# Reading a minibinder's interface with a magnesium transporter

How does a small protein cover a surface that is acidic in one place, oily in another and basic in a third? This site on a magnesium transporter from Klebsiella pneumoniae poses that problem, with glutamates, leucines, arginines and a lysine all within one binder's reach.

Target sequence: SVVAAAQLKQLNEFARKLAHSSRRDKWVEKLFKLTEQEIHFVLQQLTGEQLAELILLLSPPRAGHLLYVMDSNALNLGLAYANPRVVEKALRSLNEDELHGVFNMMNPINAERYRERLRWGE

Starting minibinder, 66 residues: SAAAAERDYERTLEEALRILEENRGRLTYEQRQAVESRVPDAYENWEREDRRDIAAGRPPTRRRLR

Predicted complex (target, then binder):
């Protein structure tokens, strides 16, 4: 519909700003004001390197929140490129229920890597 | 101090992001890890300085979330 098309145009521009803007810190703050579905749409347009850079850009608590709200595809793509120490600090900011959510969405390679690093559930 | 450590973290992060952007698509996984690894080190230092300030009775620094 026209409303949905206009929203997609705005979200496409948002994704472009997150990917390429020298002012990414400004646009990241606006990211957390979007609905979860809007966040998924924006992040699916980013490369693994760009997703890893967003995780790096955010402080550990906000990076943890981002990991928690990502869909499975974005999460696993970003984790494939991200620095494991950066991801570990983000994950350590999450409570037990949030960690369950994130790990349930990880592929087996990522799940084993981070379960071992965090000594989580084992 | 915590304020100095915060500024160092912000500079370290900005520099890392600049390097990654300027070399996008041209770095190996290991090269990207080397660039990024300085950031969690600086963040941990900031956390330590903040804890020291709080233990000494000084107000905590504002924690900036990005």
């Amino acid at each position: 519909s026209v409303v949905a098309a206009a929203q997609l145009k705005q979200l496409n521009e948002f994704a472009r700003k997150l990917a390429h803007s020298s002012r990414r810190d400004k646009w990241v703050e606006k990211l957390f004001k979007l609905t979860e579905q809007e966040i998924h749409f924006v992040l699916q347009q980013l490369t693994g390197e760009q997703l890893a850079e967003l995780i790096l850009l955010l402080s550990p608590p906000r990076a943890g929140h981002l990991l928690y709200v990502m869909d499975s595809n974005a999460l696993n793509l970003g984790l494939a490129y991200a620095n494991p120490r950066v991801v570990e600090k983000a994950l350590r900011s999450l409570n037990e229920d949030e960690l369950h959510g994130v790990f349930n969405m990880m592929n087996p390679i990522n799940a084993e890597r981070y379960r071992e690093r965090l000594r989580w559930g084992e | 101090s915590a304020a100095a450590a915060e500024r160092d973290y912000e500079r370290t992060l900005e520099e890392a992001l600049r390097i990654l952007e300027e070399n996008r698509g041209r770095l190996t996984y290991e090269q990207r890890q080397a660039v990024e690894s300085r950031v969690p080190d600086a963040y941990e230092n900031w956390e330590r300085e903040d804890r020291r300030d709080i233990a000494a009775g000084r107000p905590p620094t504002r924690r900036r979330l990005r």

Every structure and binding effect here is a model prediction, and experiments might show otherwise. Each mutant carries substitutions in the binder and is compared with the reference, the best design so far, which is initially the starting sequence.

## Mutant 1: E36->Y

E36, in the binder's second helix, rests against target L56 and N83 and hydrogen-bonds to the N83 backbone. How would E36->Y change the binder's modelled engagement with the target?

Prediction: It weakens engagement, and the reference stays.

The tyrosine keeps both neighbours, adds target A82 and bonds to the backbone of target Y81 instead. However, binder R32 loses its salt bridge to target E49, and binder Q33 loses backbone hydrogen bonds with target N83. The bulky ring may fit only at its neighbours' expense.

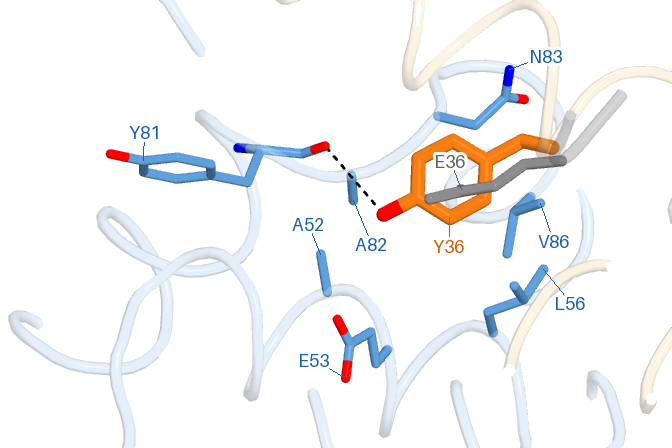
E36->Y near target L56, Y81, A82 and N83, with the old side chain gray, the new one orange and target residues blue. The close-ups each come from a single predicted structure, whose polar contacts are dashed; only those that persist from model to model count as bonds in the text.

## Mutant 2: E44->K

Farther along the second helix, binder E44 forms salt bridges with target R85 and K89. What is the expected affinity change for E44->K?

Prediction: A large decrease, so E44 stays.

The mutant cannot be placed on the target with confidence. Reversing the charge probably turns attraction to this basic patch into repulsion.

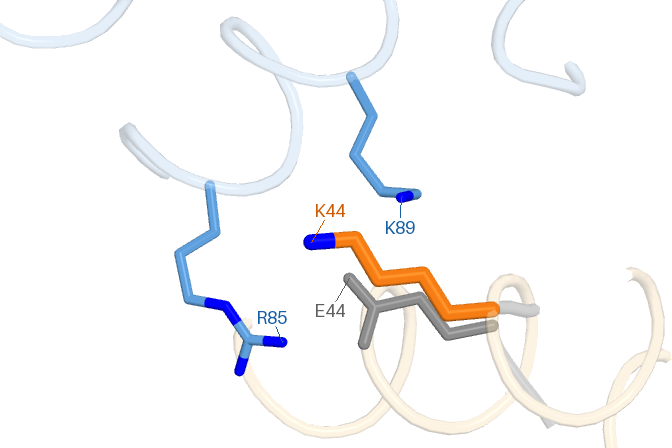
E44->K laid onto the reference pose, beside target R85 and K89.

## Mutant 3: L17->I and R64->Y

Binder L17, in the first helix, lies against target E53, L56 and L57, while R64, in the binder's tail loop, grazes target S59. Can you tell whether L17->I with R64->Y improves or worsens predicted binding?

Prediction: Neither; the pair looks neutral and is not kept.

I17 meets the same partners, suggesting that either aliphatic shape can serve. Y64 settles against target P61, binder E21 gains a salt bridge to target R24, and binder L65 leaves target R62. These gains and losses may cancel.

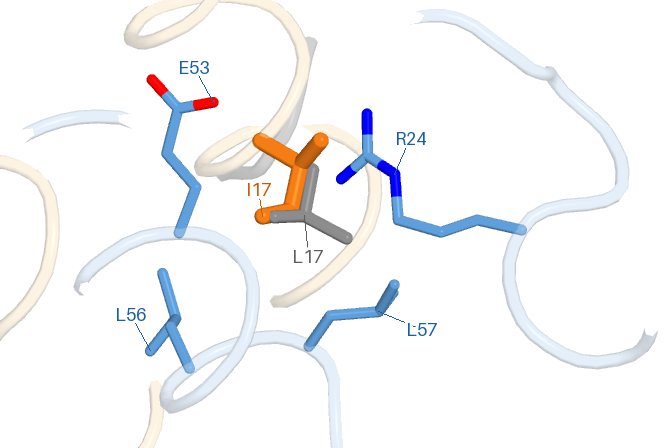
L17->I among target R24, E53, L56 and L57.

## Mutant 4: R66->K

The binder's last residue, R66, only brushes target V28, L57, L58, S59 and R62. Is computed binding enhanced by R66->K?

Prediction: No, it is essentially unaltered, and the reference stands.

The lysine makes only glancing contact with target R62. Keeping the charge at a loosely attached end plausibly changes little.

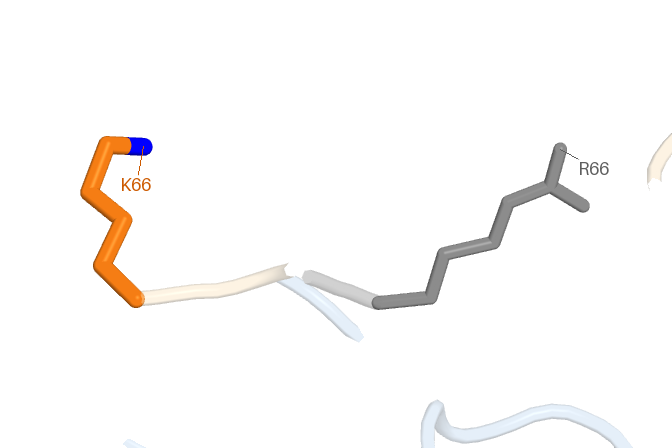
R66->K with the old binder laid onto the new pose and no target residue near enough to draw.

## Mutant 5: L13->I and L65->R

In the binder's first helix, L13 sits against target L56 and L57; in its tail, L65 leans on target R62. How would L13->I with L65->R change modelled engagement?

Prediction: The pair strengthens engagement, and this mutant becomes the reference.

I13 retains only target L57, and R65 has no steady partner. Binder R24 gains a salt bridge to target E49, while binder G25 loses its backbone bond to that glutamate and binder R32 leaves target Y81. The new bridge may explain the gain, but neither substitution can be credited alone.

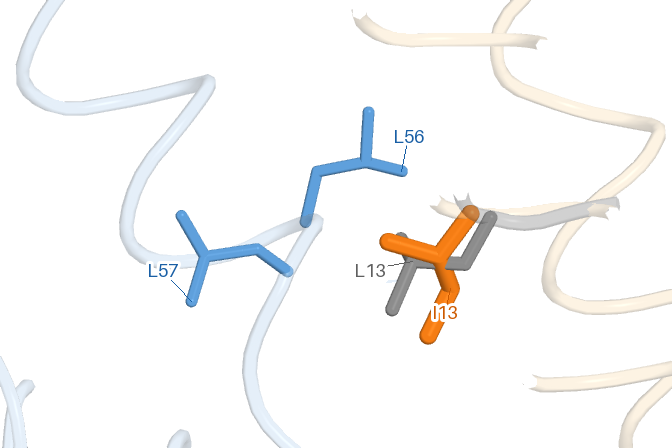
L13->I beside target L56 and L57.

## Mutant 6: L20->R and V39->T

Binder L20, in the first helix, contacts target E53, and binder V39, in the second, contacts target L56. What affinity change is expected from L20->R with V39->T?

Prediction: A large decrease, so neither is carried forward.

R20 forms a salt bridge with target E53, bonds to the A19 backbone and touches H20, but T39 scarcely reaches target L56. The binder shifts. Despite some new packing elsewhere, its L17 leaves target E53 and L57, and its R24 loses target E49. The added polar contacts apparently cannot repay the disturbed hydrophobic fit.

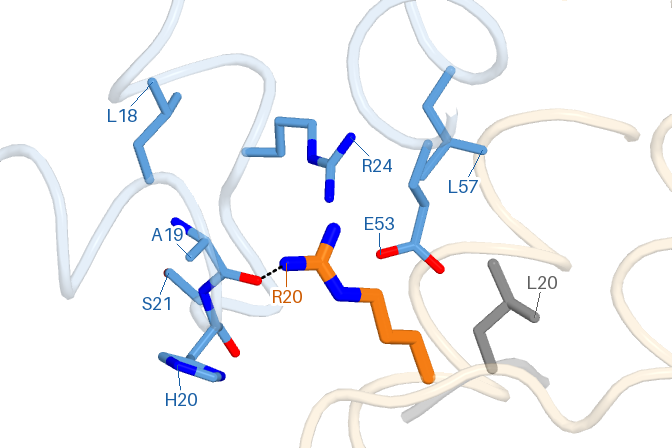
L20->R near target A19, H20 and E53, with the old binder laid onto the new pose.

## Mutant 7: P40->H

Binder P40, within the second helix, nestles against target R85 and V86. Does P40->H improve or worsen predicted binding?

Prediction: It worsens it greatly, and proline stays.

No reliable bound arrangement emerges. A larger, more polar ring may not fit where compact proline approaches the target, and replacing proline could also alter the helix's shape.

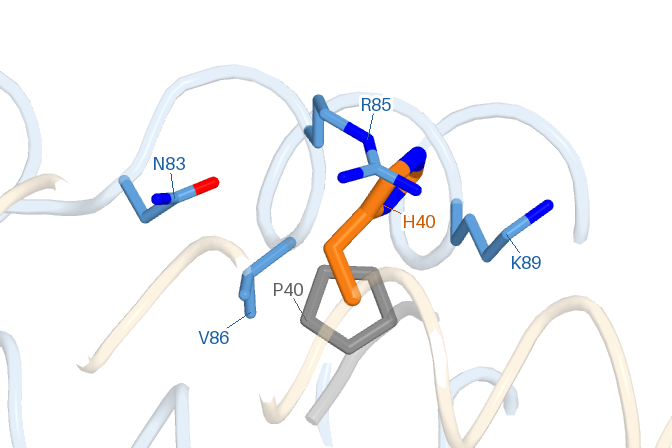
P40->H laid onto the reference pose, near target N83, R85, V86 and K89.

## Mutant 8: E36->D and Y43->K

On the binder's second helix, E36 touches target L56 and N83, while Y43 lies against target P60 and K89. Is modelled binding enhanced by E36->D with Y43->K?

Prediction: No, it is sharply diminished, and both are dropped.

The binder's placement becomes uncertain. Aspartate may be too short to reach target L56, while lysine replaces an aromatic surface with a positive charge near target K89. Either could be responsible.

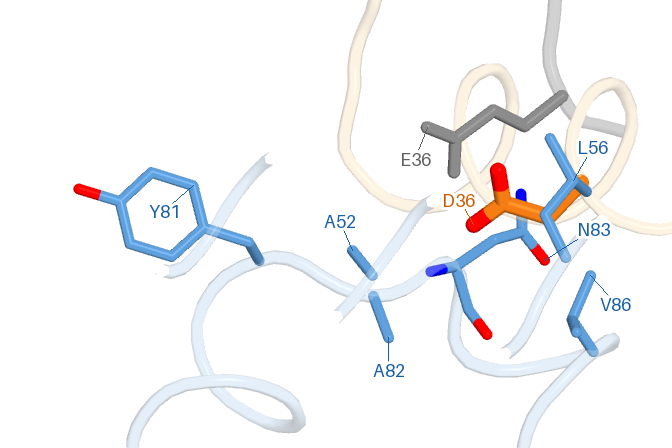
E36->D laid onto the reference pose, near target L56, Y81, A82 and N83.

## Mutant 9: Y9->H and R24->Y

Binder Y9, in the first helix, skims target L58, S59 and P60. Binder R24, in the loop between the helices, forms salt bridges with target E49 and E53. How would Y9->H with R24->Y change computed engagement?

Prediction: The pair weakens engagement severely and is not kept.

There is no trustworthy complex to inspect. Removing a positive charge that serves both glutamates is a likely cause, although Y9->H may contribute.

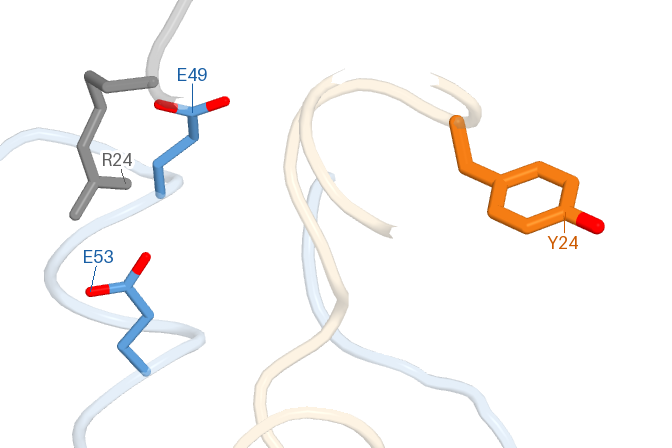
R24->Y laid onto the reference pose, beside target E49 and E53.

## Mutant 10: E44->Y

Binder E44 still pairs with target R85 and K89, and also lies along that lysine. What is the expected affinity change for E44->Y?

Prediction: A large decrease, leaving the reference in place.

Again, no dependable pose results. Since neutral tyrosine and positive lysine both fare badly, repulsion alone cannot explain the pattern. The glutamate's salt bridges probably matter in themselves.

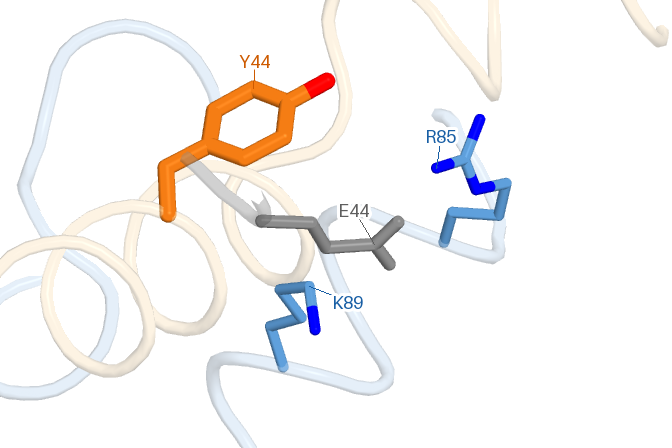
E44->Y laid onto the reference pose, beside target R85 and K89.

## Mutant 11: Y9->N and R66->K

Binder Y9 lightly touches target L58, S59 and P60, and binder R66 now grazes target P61 and R62. Can you tell whether Y9->N with R66->K improves or worsens predicted binding?

Prediction: It worsens it greatly, so neither is adopted.

N9 has no steady target contact, while K66 bonds through its backbone to target S59. Some packing appears elsewhere, but binder I13 leaves target L57, and binder L17 and L20 leave target E53. Because R66->K alone looks neutral in the starting design, suspicion falls on Y9->N. The tyrosine may help seat the first helix.

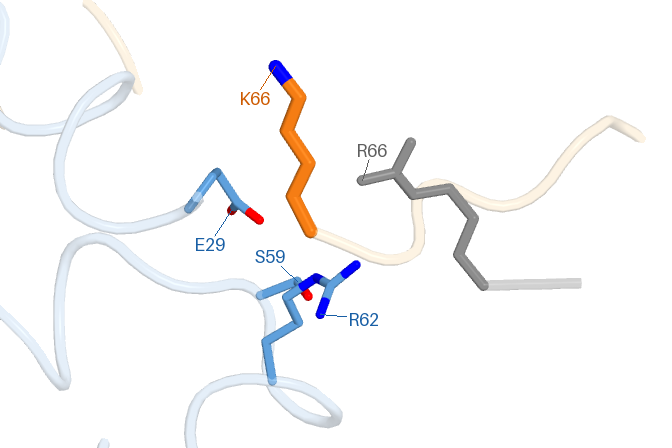
R66->K near target E29, S59 and R62, with the old binder laid onto the new pose.

## Mutant 12: D41->E and R63->K

Binder D41, in the second helix, forms a salt bridge with target R85; R63, in the binder's tail, has no lasting target contact. Is computed binding enhanced by D41->E with R63->K?

Prediction: No, it is greatly diminished, and the reference holds.

E41 keeps the bridge and lies against target R85, while K63 remains unengaged. Yet binder R32 loses its bridge to target E49, and binder Q33 and E36 lose their bonds to the target backbone at Y81 and N83, respectively. The longer acid may nudge the helix out of position, though its effect is not isolated.

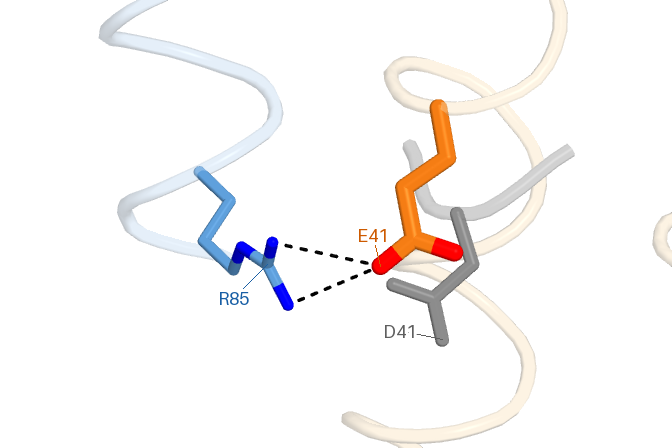
D41->E beside target R85.

## Mutant 13: E36->M

Binder E36 holds a charged group near target L56 while touching target N83 and bonding to its backbone. How would E36->M change modelled engagement?

Prediction: It strengthens engagement, giving a new reference.

Methionine gives up the hydrogen bond but keeps both packing partners. Binder R32 regains target Y81, and binder Q33 trades a bond with target N83 for one to the A82 backbone, although binder E21 now sits near the like-charged target E53. A flexible, nonpolar chain probably suits target L56 better than glutamate does, without tyrosine's rigid bulk.

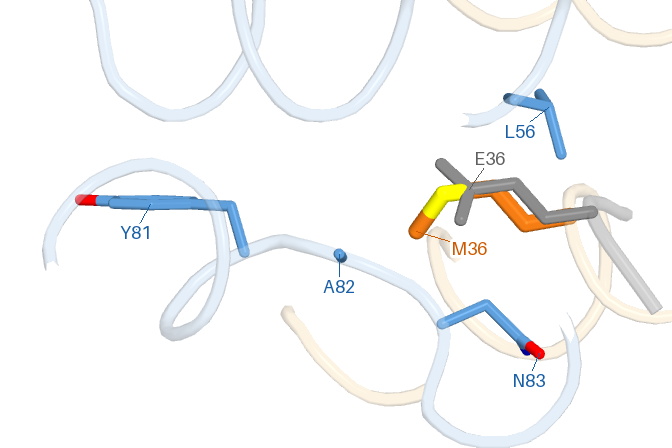
E36->M among target L56, Y81, A82 and N83.

## Mutant 14: Y9->M and R24->N

Binder Y9 still skims target L58, S59 and P60, and binder R24 bridges target E49 and E53. What affinity change is expected from Y9->M with R24->N?

Prediction: A large decrease, so both are discarded.

The bound position is too uncertain to assign contacts. Asparagine is polar but cannot form salt bridges, which may explain the loss. Both mutants that replace binder R24 also replace Y9, however, so the causes remain entangled.

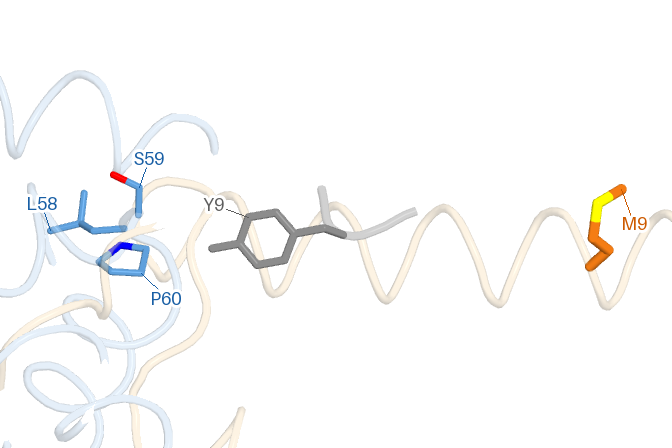
Y9->M laid onto the reference pose, near target L58, S59 and P60.

## Mutant 15: R65->S

In the current reference, the binder's tail residue R65 rests on target S59. Does R65->S improve or worsen predicted binding?

Prediction: Neither; it looks neutral, and R65 stays.

Serine only just reaches target S59. Losing both length and charge at so little cost suggests that this contact contributes little.

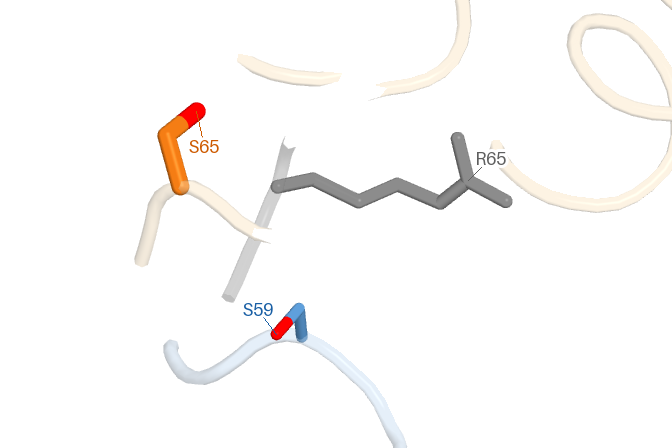
R65->S beside target S59.

## Mutant 16: S37->D

Binder S37, in the second helix, hydrogen-bonds to target N83. Is modelled binding enhanced by S37->D?

Prediction: No, it is essentially unaltered, and serine is retained.

Aspartate keeps that bond and adds a salt bridge to target R85. Binder D41 and E44 already pair with this arginine, so another acid may offer little more.

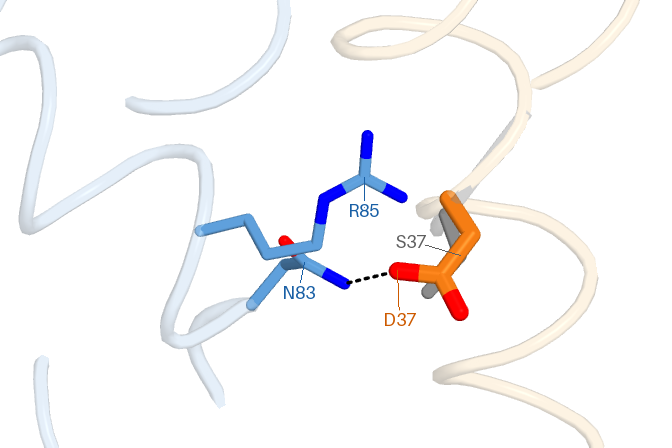
S37->D beside target N83 and R85.

## What this target wants from a binder

The best design overall is mutant 13, which carries L13->I, E36->M and L65->R. It is predicted to bind better than the start, with a confidently modelled interface.

Final sequence: SAAAAERDYERTIEEALRILEENRGRLTYEQRQAVMSRVPDAYENWEREDRRDIAAGRPPTRRRRR

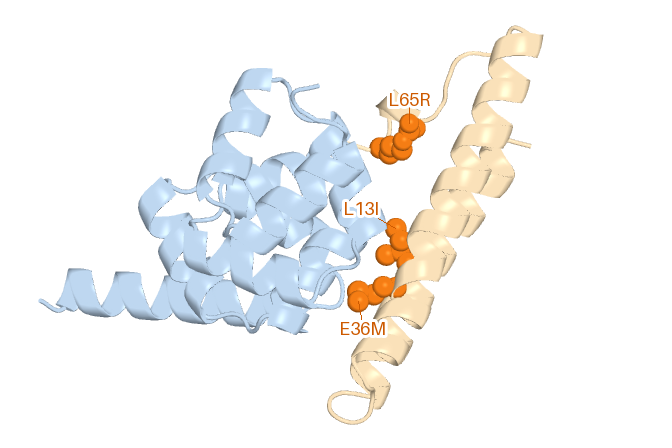
The final complex, with the target pale blue, the binder pale orange and the side chains that differ from the start as orange spheres.

The predictions favor a nonpolar centre, with binder I13, L17, M36 and V39 covering target L56 and L57, and binder L20 alongside. Methionine at 36 is the only substitution that improves predicted binding on its own. Compact P40 is favored against target R85 and V86. Binder Q33 and S37 supply hydrogen bonds around target N83, and binder Y43 lays its ring against target P60 and K89.

On either side, the predictions favor complementary charges: binder R24 and R32 at the acidic patch of target E49 and E53, and binder D41, E44 and E47 at the basic patch of target R85 and K89. The evidence is clearest for E44, whereas the binder's last two positions look tolerant.

They disfavor removing the acid at binder position 44 or placing an aromatic ring at 36 or 40. Paired substitutions also caution, less conclusively, against replacing binder Y9, R24 or Y43, making positions 20 and 39 polar, or changing the length of the acid at 41.